An arginine set between an aspartate and a tyrosine, on a loop rich in side chains that can both pack and hydrogen-bond, was the most distinctive residue of this site on a nuclease from Mycobacteriaceae. The binder was a 63-residue miniprotein with three helices. All structures and outcomes described here came from a computational model and remain unverified by experiment.

Target sequence: MTAAAVLQCAVGVTSTVPAAHAVPIVTTATVLKIVDGDTVDVKDDQRGRLRIRLLGIDTPETKKPGYTVGCWGAQATDFATSTLLGQRVAVTPDPPQGTYDRYGRTLAYLVKADGWNYSVEAARAGTAKSYVYHNKPVTEYPVIRAAEQEAIAAKRGLWGAPCFGITDSVPG

Starting binder sequence: QDDDDDEEEHRRFGRSLLQYGRRNGFPGIPAHVDRMTDAEIMAFIESMSNESFEELVARYKAR

Folding the sequences together gives this model.
């Protein structure tokens, strides 16, 4: 039953503002390699191999020369691996952030066909912190921050033992 | 194909970008790129306007 033009909640019909349609998001790339929890390589159908720096999050460092592995860094990489490796994704830009960071990595969200956004879900899982570069929040920052707050409240992932939110790598 | 390829590419990206720009006539690239340290290369890249940087990177990746 379709009730498009008239706002009526009819009793016993089906409750009825139809969900208008969760149109699947068109995926355009395959995840080839997990570098760490916030950096992955994809094969983009049009552009070939891209290195993606995931927007709006920062994960503990695992590969900084001369520094310790940040607490929960391996777990953040495992989360990216289990959720992204081999998967089809949309490579979604955030135009106010620009296309590339200063290391030439492509700035993007990775989003699965059902709308699953890696930056949001890594924050929710407690494998990433929300991140703002030079006081310029990403478009999805409110959603990423809310997911992070959920993880904080639940003491999930890096917010629980043994890190208790402390994930910094240090020299040495 | 571990993380060591990524680290090396990361360190070298800035130098390759500016060398490409100099070789191909991109305006504003220092004449002495080949003698700049990695720190000087990164400082120059950080100083570029976003517009110039985006254009240079787009050309570089299309080469």
């Amino acid at each position: 039953m379709t009730a498009a033009a008239v706002l009526q909640c009819a009793v016993g019909v089906t409750s009825t503002v139809p969900a208008a349609h969760a149109v699947p998001i068109v995926t355009t790339a395959t995840v080839l390699k997990i570098v760490d929890g916030d950096t992955v390589d994809v094969k983009d159908d049009q552009r070939g191999r891209l290195r993606i720096r995931l927007l709006g999050i920062d994960t503990p460092e695992t590969k900084k020369p001369g520094y310790t592995v940040g607490c929960w860094g391996a777990q953040a990489t495992d989360f990216a691996t289990s959720t992204l490796l081999g998967q089809r994704v949309a490579v979604t830009p955030d135009p106010p952030q620009g296309t590339y960071d200063r290391y030439g990595r492509t700035l993007a969200y990775l989003v699965k066909a059902d709308g699953w956004n890696y930056s949001v879900e890594a924050a929710r899982a407690g494998t990433a912190k929300s991140y703002v570069y030079h006081n310029k929040p990403v478009t999805e920052y409110p959603v990423i921050r809310a997911a992070e707050q959920e993880a904080i409240a639940a003491k999930r992932g890096l917010w629980g033992a043994p890190c208790f939110g402390i994930t910094d790598s240090v020299p040495g | 194909q571990d993380d060591d390829d990524d680290e090396e590419e990361h360190r070298r990206f800035g130098r390759s970008l500016l060398q490409y720009g100099r070789r191909n006539g991109f305006p504003g690239i220092p004449a002495h790129v080949d003698r700049m340290t990695d720190a000087e290369i990164m400082a120059f890249i950080e100083s570029m306007s976003n517009e110039s940087f985006e254009e240079l990177v787009a050309r570089y990746k299309a080469r």

That arginine was the target's Arg102, and its loop ran from Gly98 to Arg105. Binder helix 1 lay against Tyr103, helix 2 against Arg102 and Tyr103, and helix 3 along the stretch around Tyr100. Each candidate carried mutations in the binder and was compared with the running best, initially the starting design.

The first candidate, H10E, replaced a helix 1 histidine that packed against the target's Tyr103. The prediction was essentially unchanged, and the mutation was not kept. Glu10 formed a salt bridge with the target's Arg51, and binder Phe13 picked up contact with Arg102, but these gains may only have offset the lost packing on the tyrosine.

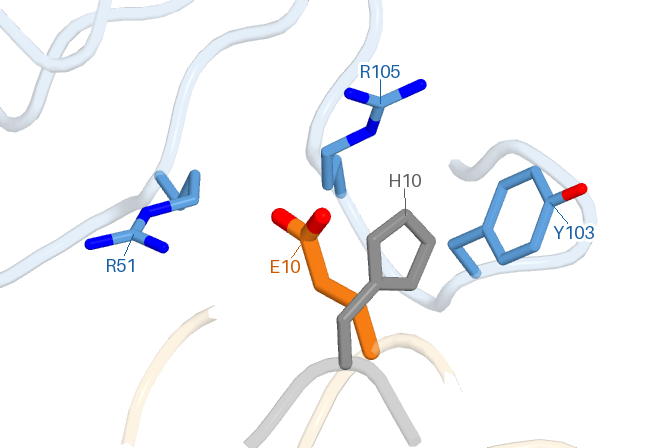
H10E beside target Arg51, Tyr103 and Arg105, with the old side chain in gray, the new one in orange and target residues in blue. These views use one predicted model apiece and draw its polar contacts as dashes; the text counts only contacts that most of the models share.

H10I/E54L changed the same histidine along with Glu54 of helix 3, which lay against the target's Gly98 and Thr99 and hydrogen-bonded to Thr99 and the Thr99–Tyr100 backbone. The pair came out far behind in the prediction. No reliable binding arrangement emerged. Leucine cannot make those side-chain hydrogen bonds, a plausible cause, although this candidate could not separate the two mutations.

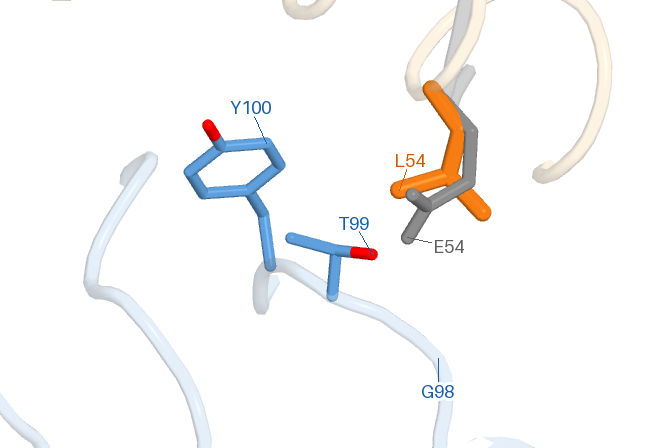
E54L with target Gly98, Thr99 and Tyr100.

D6Y/F53N altered Asp6 in helix 1, a salt-bridge partner of the target's Arg51, and Phe53 in helix 3, which rested on Tyr100, Asp101 and Arg102. This was computed to be strongly unfavorable, and the binder could not be placed with confidence. Giving up the charge pair, the broad aromatic face or both could have been responsible.

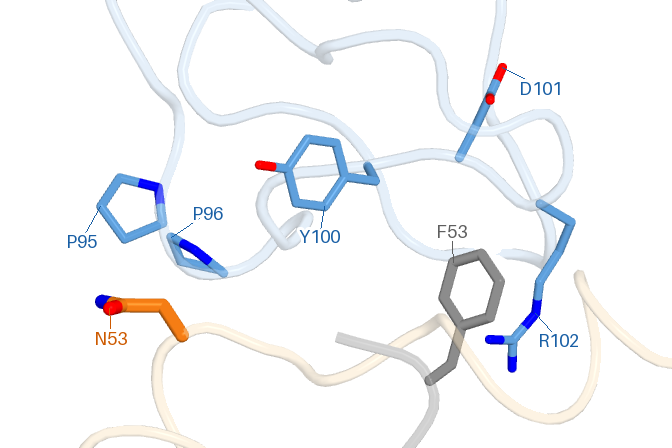
F53N, laid onto the earlier design's pose, near target Tyr100, Asp101 and Arg102.

N50D/E54Q exchanged an amide for an acid and an acid for an amide in helix 3. Asn50 had hydrogen-bonded to the target's Arg102, and Glu54 to Thr99 and the neighboring backbone. The candidate came out far ahead in the prediction and became the running best. Asp50 formed a salt bridge with Arg102, while Gln54 kept the backbone hydrogen bonds and packed against Gly98 and Tyr100. The pair probably put the negative charge where an arginine could use it and a neutral group against the backbone, but neither mutation could be credited alone.

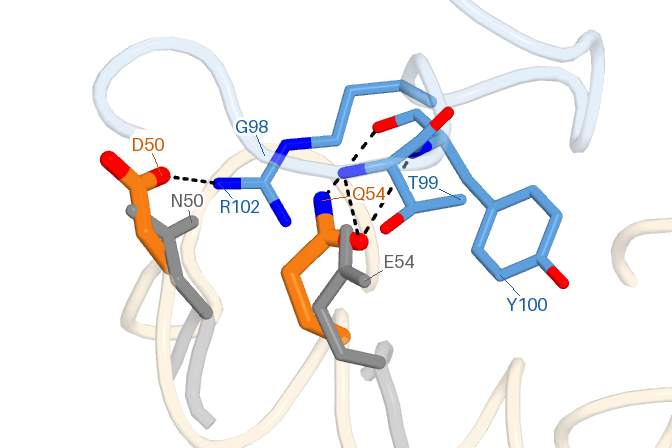
N50D/E54Q with target Gly98, Thr99, Tyr100 and Arg102.

Q54L put leucine in place of the new glutamine, which bonded to the target's Thr99–Tyr100 backbone. On its own, this mutation was computed to be highly unfavorable. The model found no dependable pose, suggesting that a nonpolar side chain of similar size could not stand in for those hydrogen bonds.

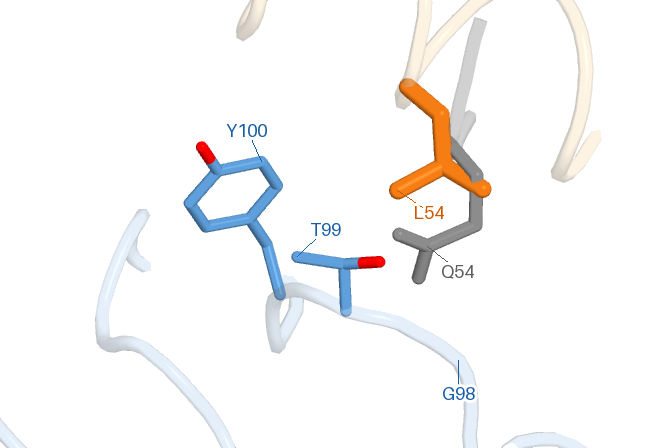
Q54L next to target Gly98, Thr99 and Tyr100.

F53M substituted methionine for the binder phenylalanine lying across the target's Tyr100, Asp101 and Arg102. In the prediction it came out far behind, with no trustworthy placement of the binder. Hydrophobic character was apparently not enough here, and a flat, rigid ring likely fitted the loop as a flexible chain could not.

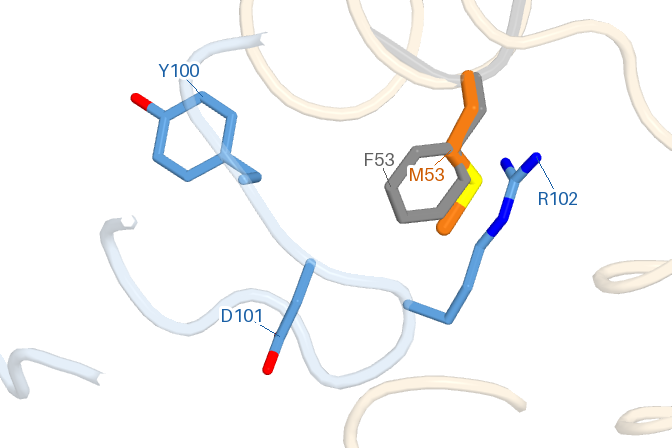
F53M, laid onto the earlier design's pose, with target Tyr100, Asp101 and Arg102.

Q54D returned to the glutamine that packed on the target's Gly98 and Tyr100 and bonded to the loop backbone. The mutation was computed to be very unfavorable. Asp54 still made the backbone hydrogen bonds and added a bond to Thr99, but the binder shifted, and its Glu46 now bonded to the target's Tyr133. The contacts alone did not explain the loss. Perhaps the shorter side chain reached its partners only by pulling the binder out of position.

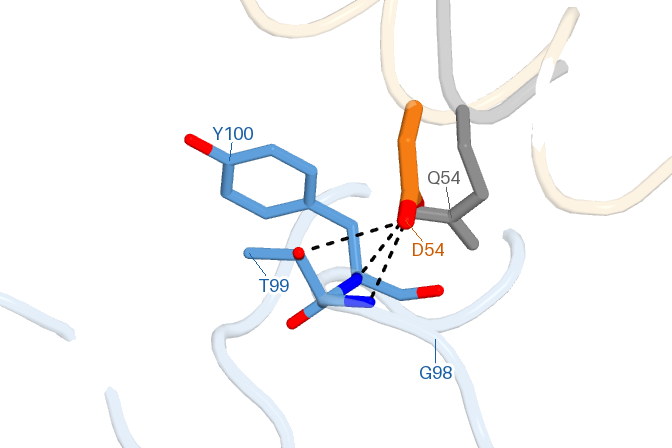
Q54D with target Gly98, Thr99 and Tyr100.

E7D/F13I changed two helix 1 residues: Glu7, which grazed the target's Pro65, and Phe13, which packed against Tyr103 and Gly104. The prediction put this candidate far behind and left its pose uncertain. Losing the aromatic ring was the likelier cause, given how little Glu7 touched, though the two effects were not separated.

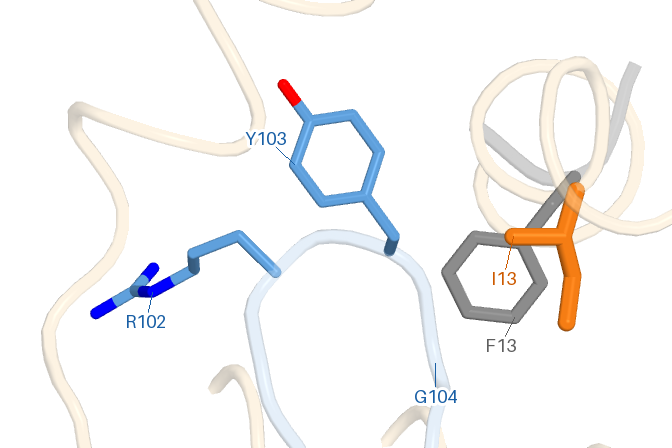
F13I near target Arg102, Tyr103 and Gly104.

I45Y/S49W placed large aromatics at Ile45 of helix 2, which packed on the target's Arg102, and at Ser49 of the following loop, which only brushed it. Together they were computed to be strongly unfavorable. No convincing complex was obtained, possibly because one or both rings crowded the space the arginine occupied.

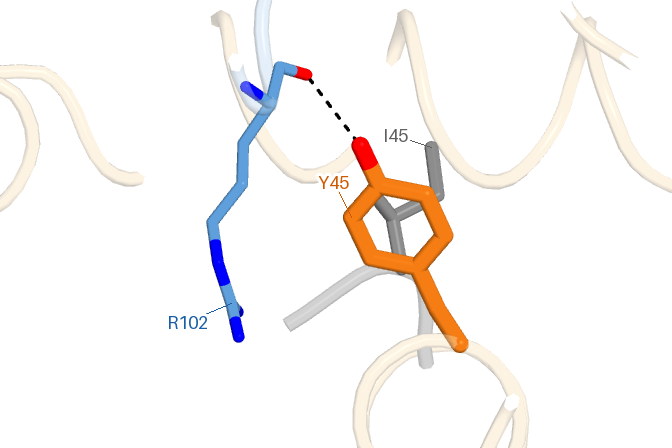
I45Y beside target Arg102.

V57T swapped a methyl group for a hydroxyl on a helix 3 residue resting against the target's Tyr100. It came out ahead in the prediction and joined the running best. Thr57 packed on the same tyrosine with no new hydrogen bond to the target, so the contacts left the gain unexplained. A similarly shaped but more polar residue may have suited these surroundings.

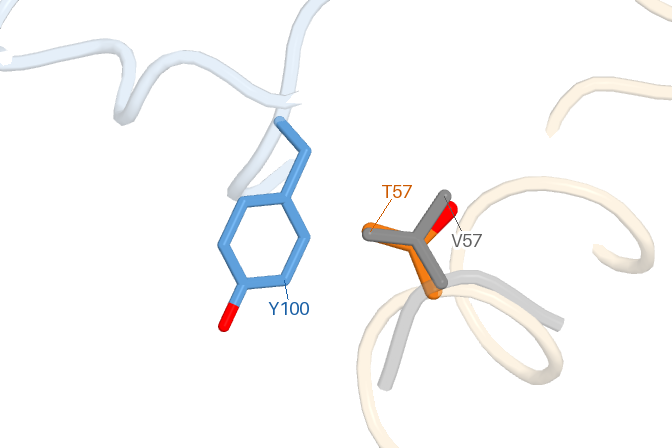
V57T against target Tyr100.

H10K put a lysine in place of the histidine that lay on the target's Tyr103. This mutation was computed to be favorable and was carried forward. Lys10 also packed on Tyr103, and binder Asp6 gained contact with the target's Val35. The lysine's long aliphatic stem may have fitted the ring well enough to outweigh the nearby positive charge of Arg105. Since glutamate had been tolerated here earlier, charge alone seemed a poor explanation.

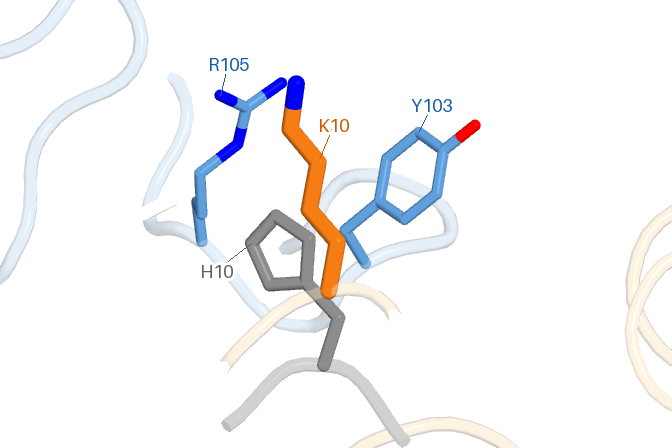
H10K with target Tyr103 and Arg105.

F13Y added a hydroxyl to binder Phe13, which by then touched the target's Arg102, Tyr103 and Gly104. The candidate came out behind in the prediction. Tyr13 stayed against Tyr103 and Gly104 but lost Arg102, and its hydroxyl found no partner on the target. The extra polar bulk probably disturbed a close fit.

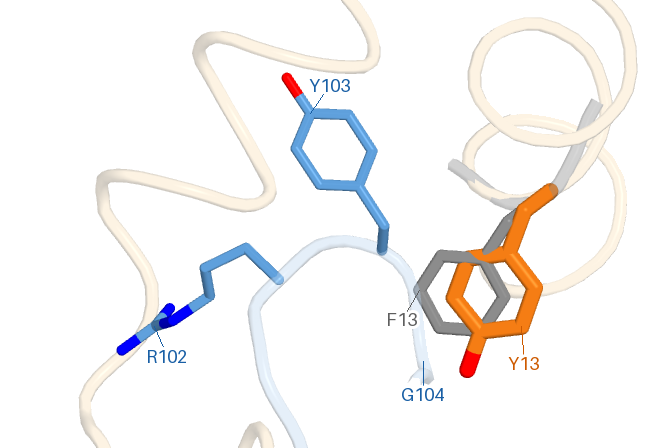
F13Y near target Arg102, Tyr103 and Gly104.

E7F/T57V replaced Glu7, which now packed on the target's Pro65 close to the like-charged Glu61, and restored valine where Thr57 met Tyr100. The computed result was about level, so the running best stood. Phe7 lay on Pro65 without the charge repulsion, and Val57 still met Tyr100. A gain at position 7 might have canceled the loss of threonine, but E7F was never examined alone.

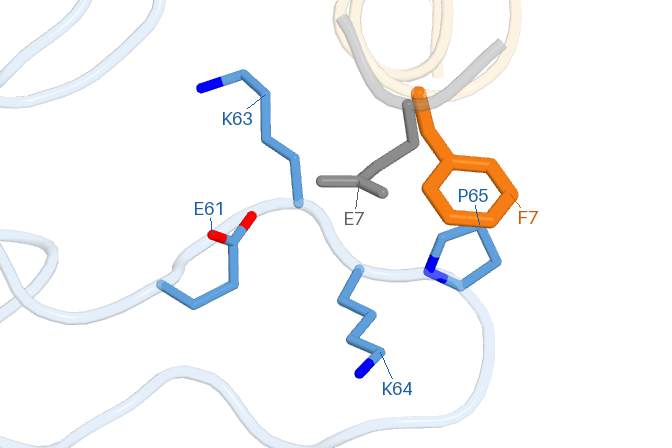
E7F with target Glu61, Lys63, Lys64 and Pro65.

K61Y changed a helix 3 lysine that packed on the target's Tyr100 and Gly104 and hydrogen-bonded to the Gly104 backbone. It made no appreciable difference to the prediction and was not adopted. Tyr61 reproduced both the packing and the bond, which suggested that reach and a polar tip mattered more than positive charge.

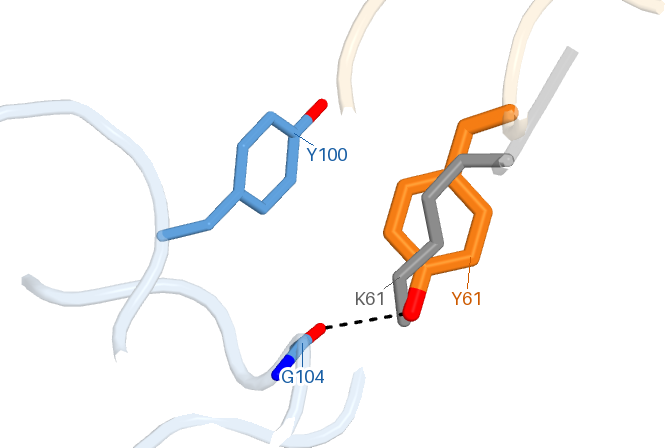
K61Y beside target Tyr100 and Gly104.

Q1M/F13L combined a mutation at the binder's N-terminus, which had no lasting target contact, with replacement of the ring lying on Arg102, Tyr103 and Gly104. This candidate was computed to be highly unfavorable. Met1 also stayed clear of the target, while Leu13 kept Tyr103 and Gly104 but lost Arg102. Although not isolated, F13L was the more plausible cause, since every candidate that replaced Phe13 had fallen behind.

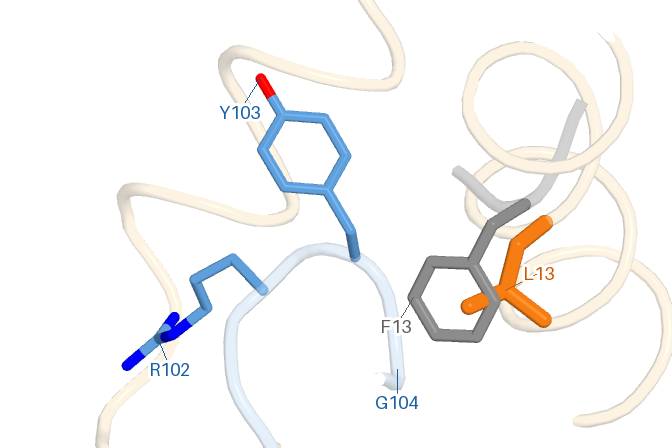
F13L with target Arg102, Tyr103 and Gly104.

R11L removed the charge from a helix 1 arginine that made no consistent contact with the target. The prediction stayed about the same, and Arg11 was retained. Leu11 did not engage the target either, as would be expected of a position outside the interface.

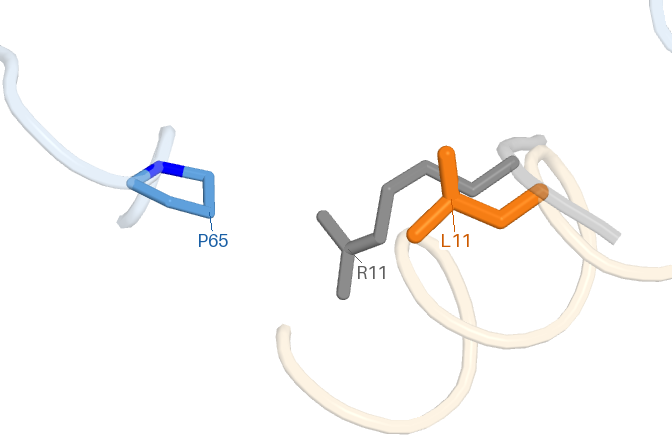
R11L, with target Pro65 drawn.

E46D shortened a helix 2 glutamate that packed on the target's Arg102 and hydrogen-bonded to Tyr133. The mutation was computed to be roughly neutral and was not kept. Asp46 lost the bond and made only glancing contact with Arg102, implying that these interactions contributed little. A visible contact need not be an important one.

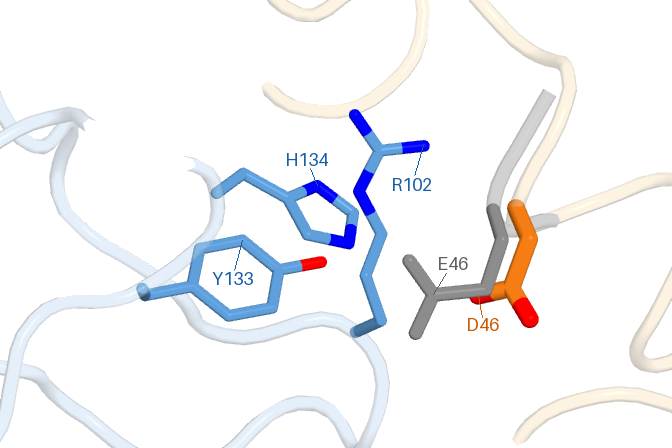
E46D near target Arg102, Tyr133 and His134.

The best design overall carried H10K/N50D/E54Q/V57T. It came out far ahead of the starting design in the prediction, with a confidently modelled interface.

Final binder sequence: QDDDDDEEEKRRFGRSLLQYGRRNGFPGIPAHVDRMTDAEIMAFIESMSDESFQELTARYKAR

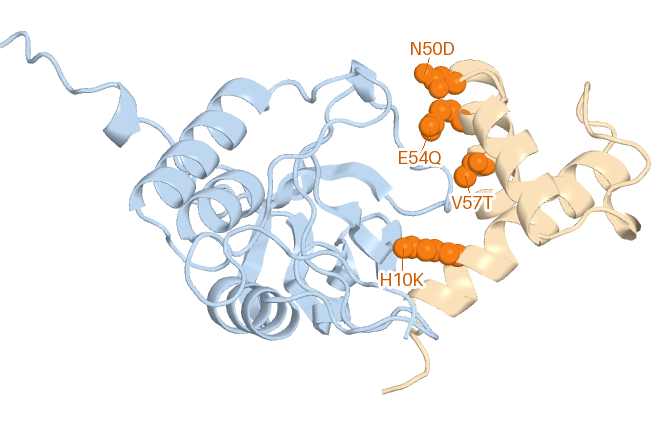
The whole final complex, with the target in pale blue, the binder in pale orange and the side chains that differ from the start as orange spheres.

The predictions favored a binder fitted closely around the target's Gly98–Arg105 loop. Arg102 was held by a salt bridge from binder Asp50, by the backbone of Ile45 and Met48, and by packing from Met42, Phe13 and Phe53. Phenylalanine was preferred at both 13 and 53. Position 54 called for a polar side chain long enough to bond to the Thr99–Tyr100 backbone, with glutamine, introduced alongside Asp50, in the best design. Threonine was favored at 57 against Tyr100, and lysine at 10 against Tyr103. Asp6 paired with the target's Arg51 and Arg105, though its contribution was never isolated.

There was more freedom elsewhere, with lysine or tyrosine serving at binder position 61, either acid at 46, and arginine or leucine at 11. The predictions argued against leucine or aspartate at 54, against replacing either interface phenylalanine even with a close chemical relative, and against placing bulky aromatics together at 45 and 49, beside the target's Arg102.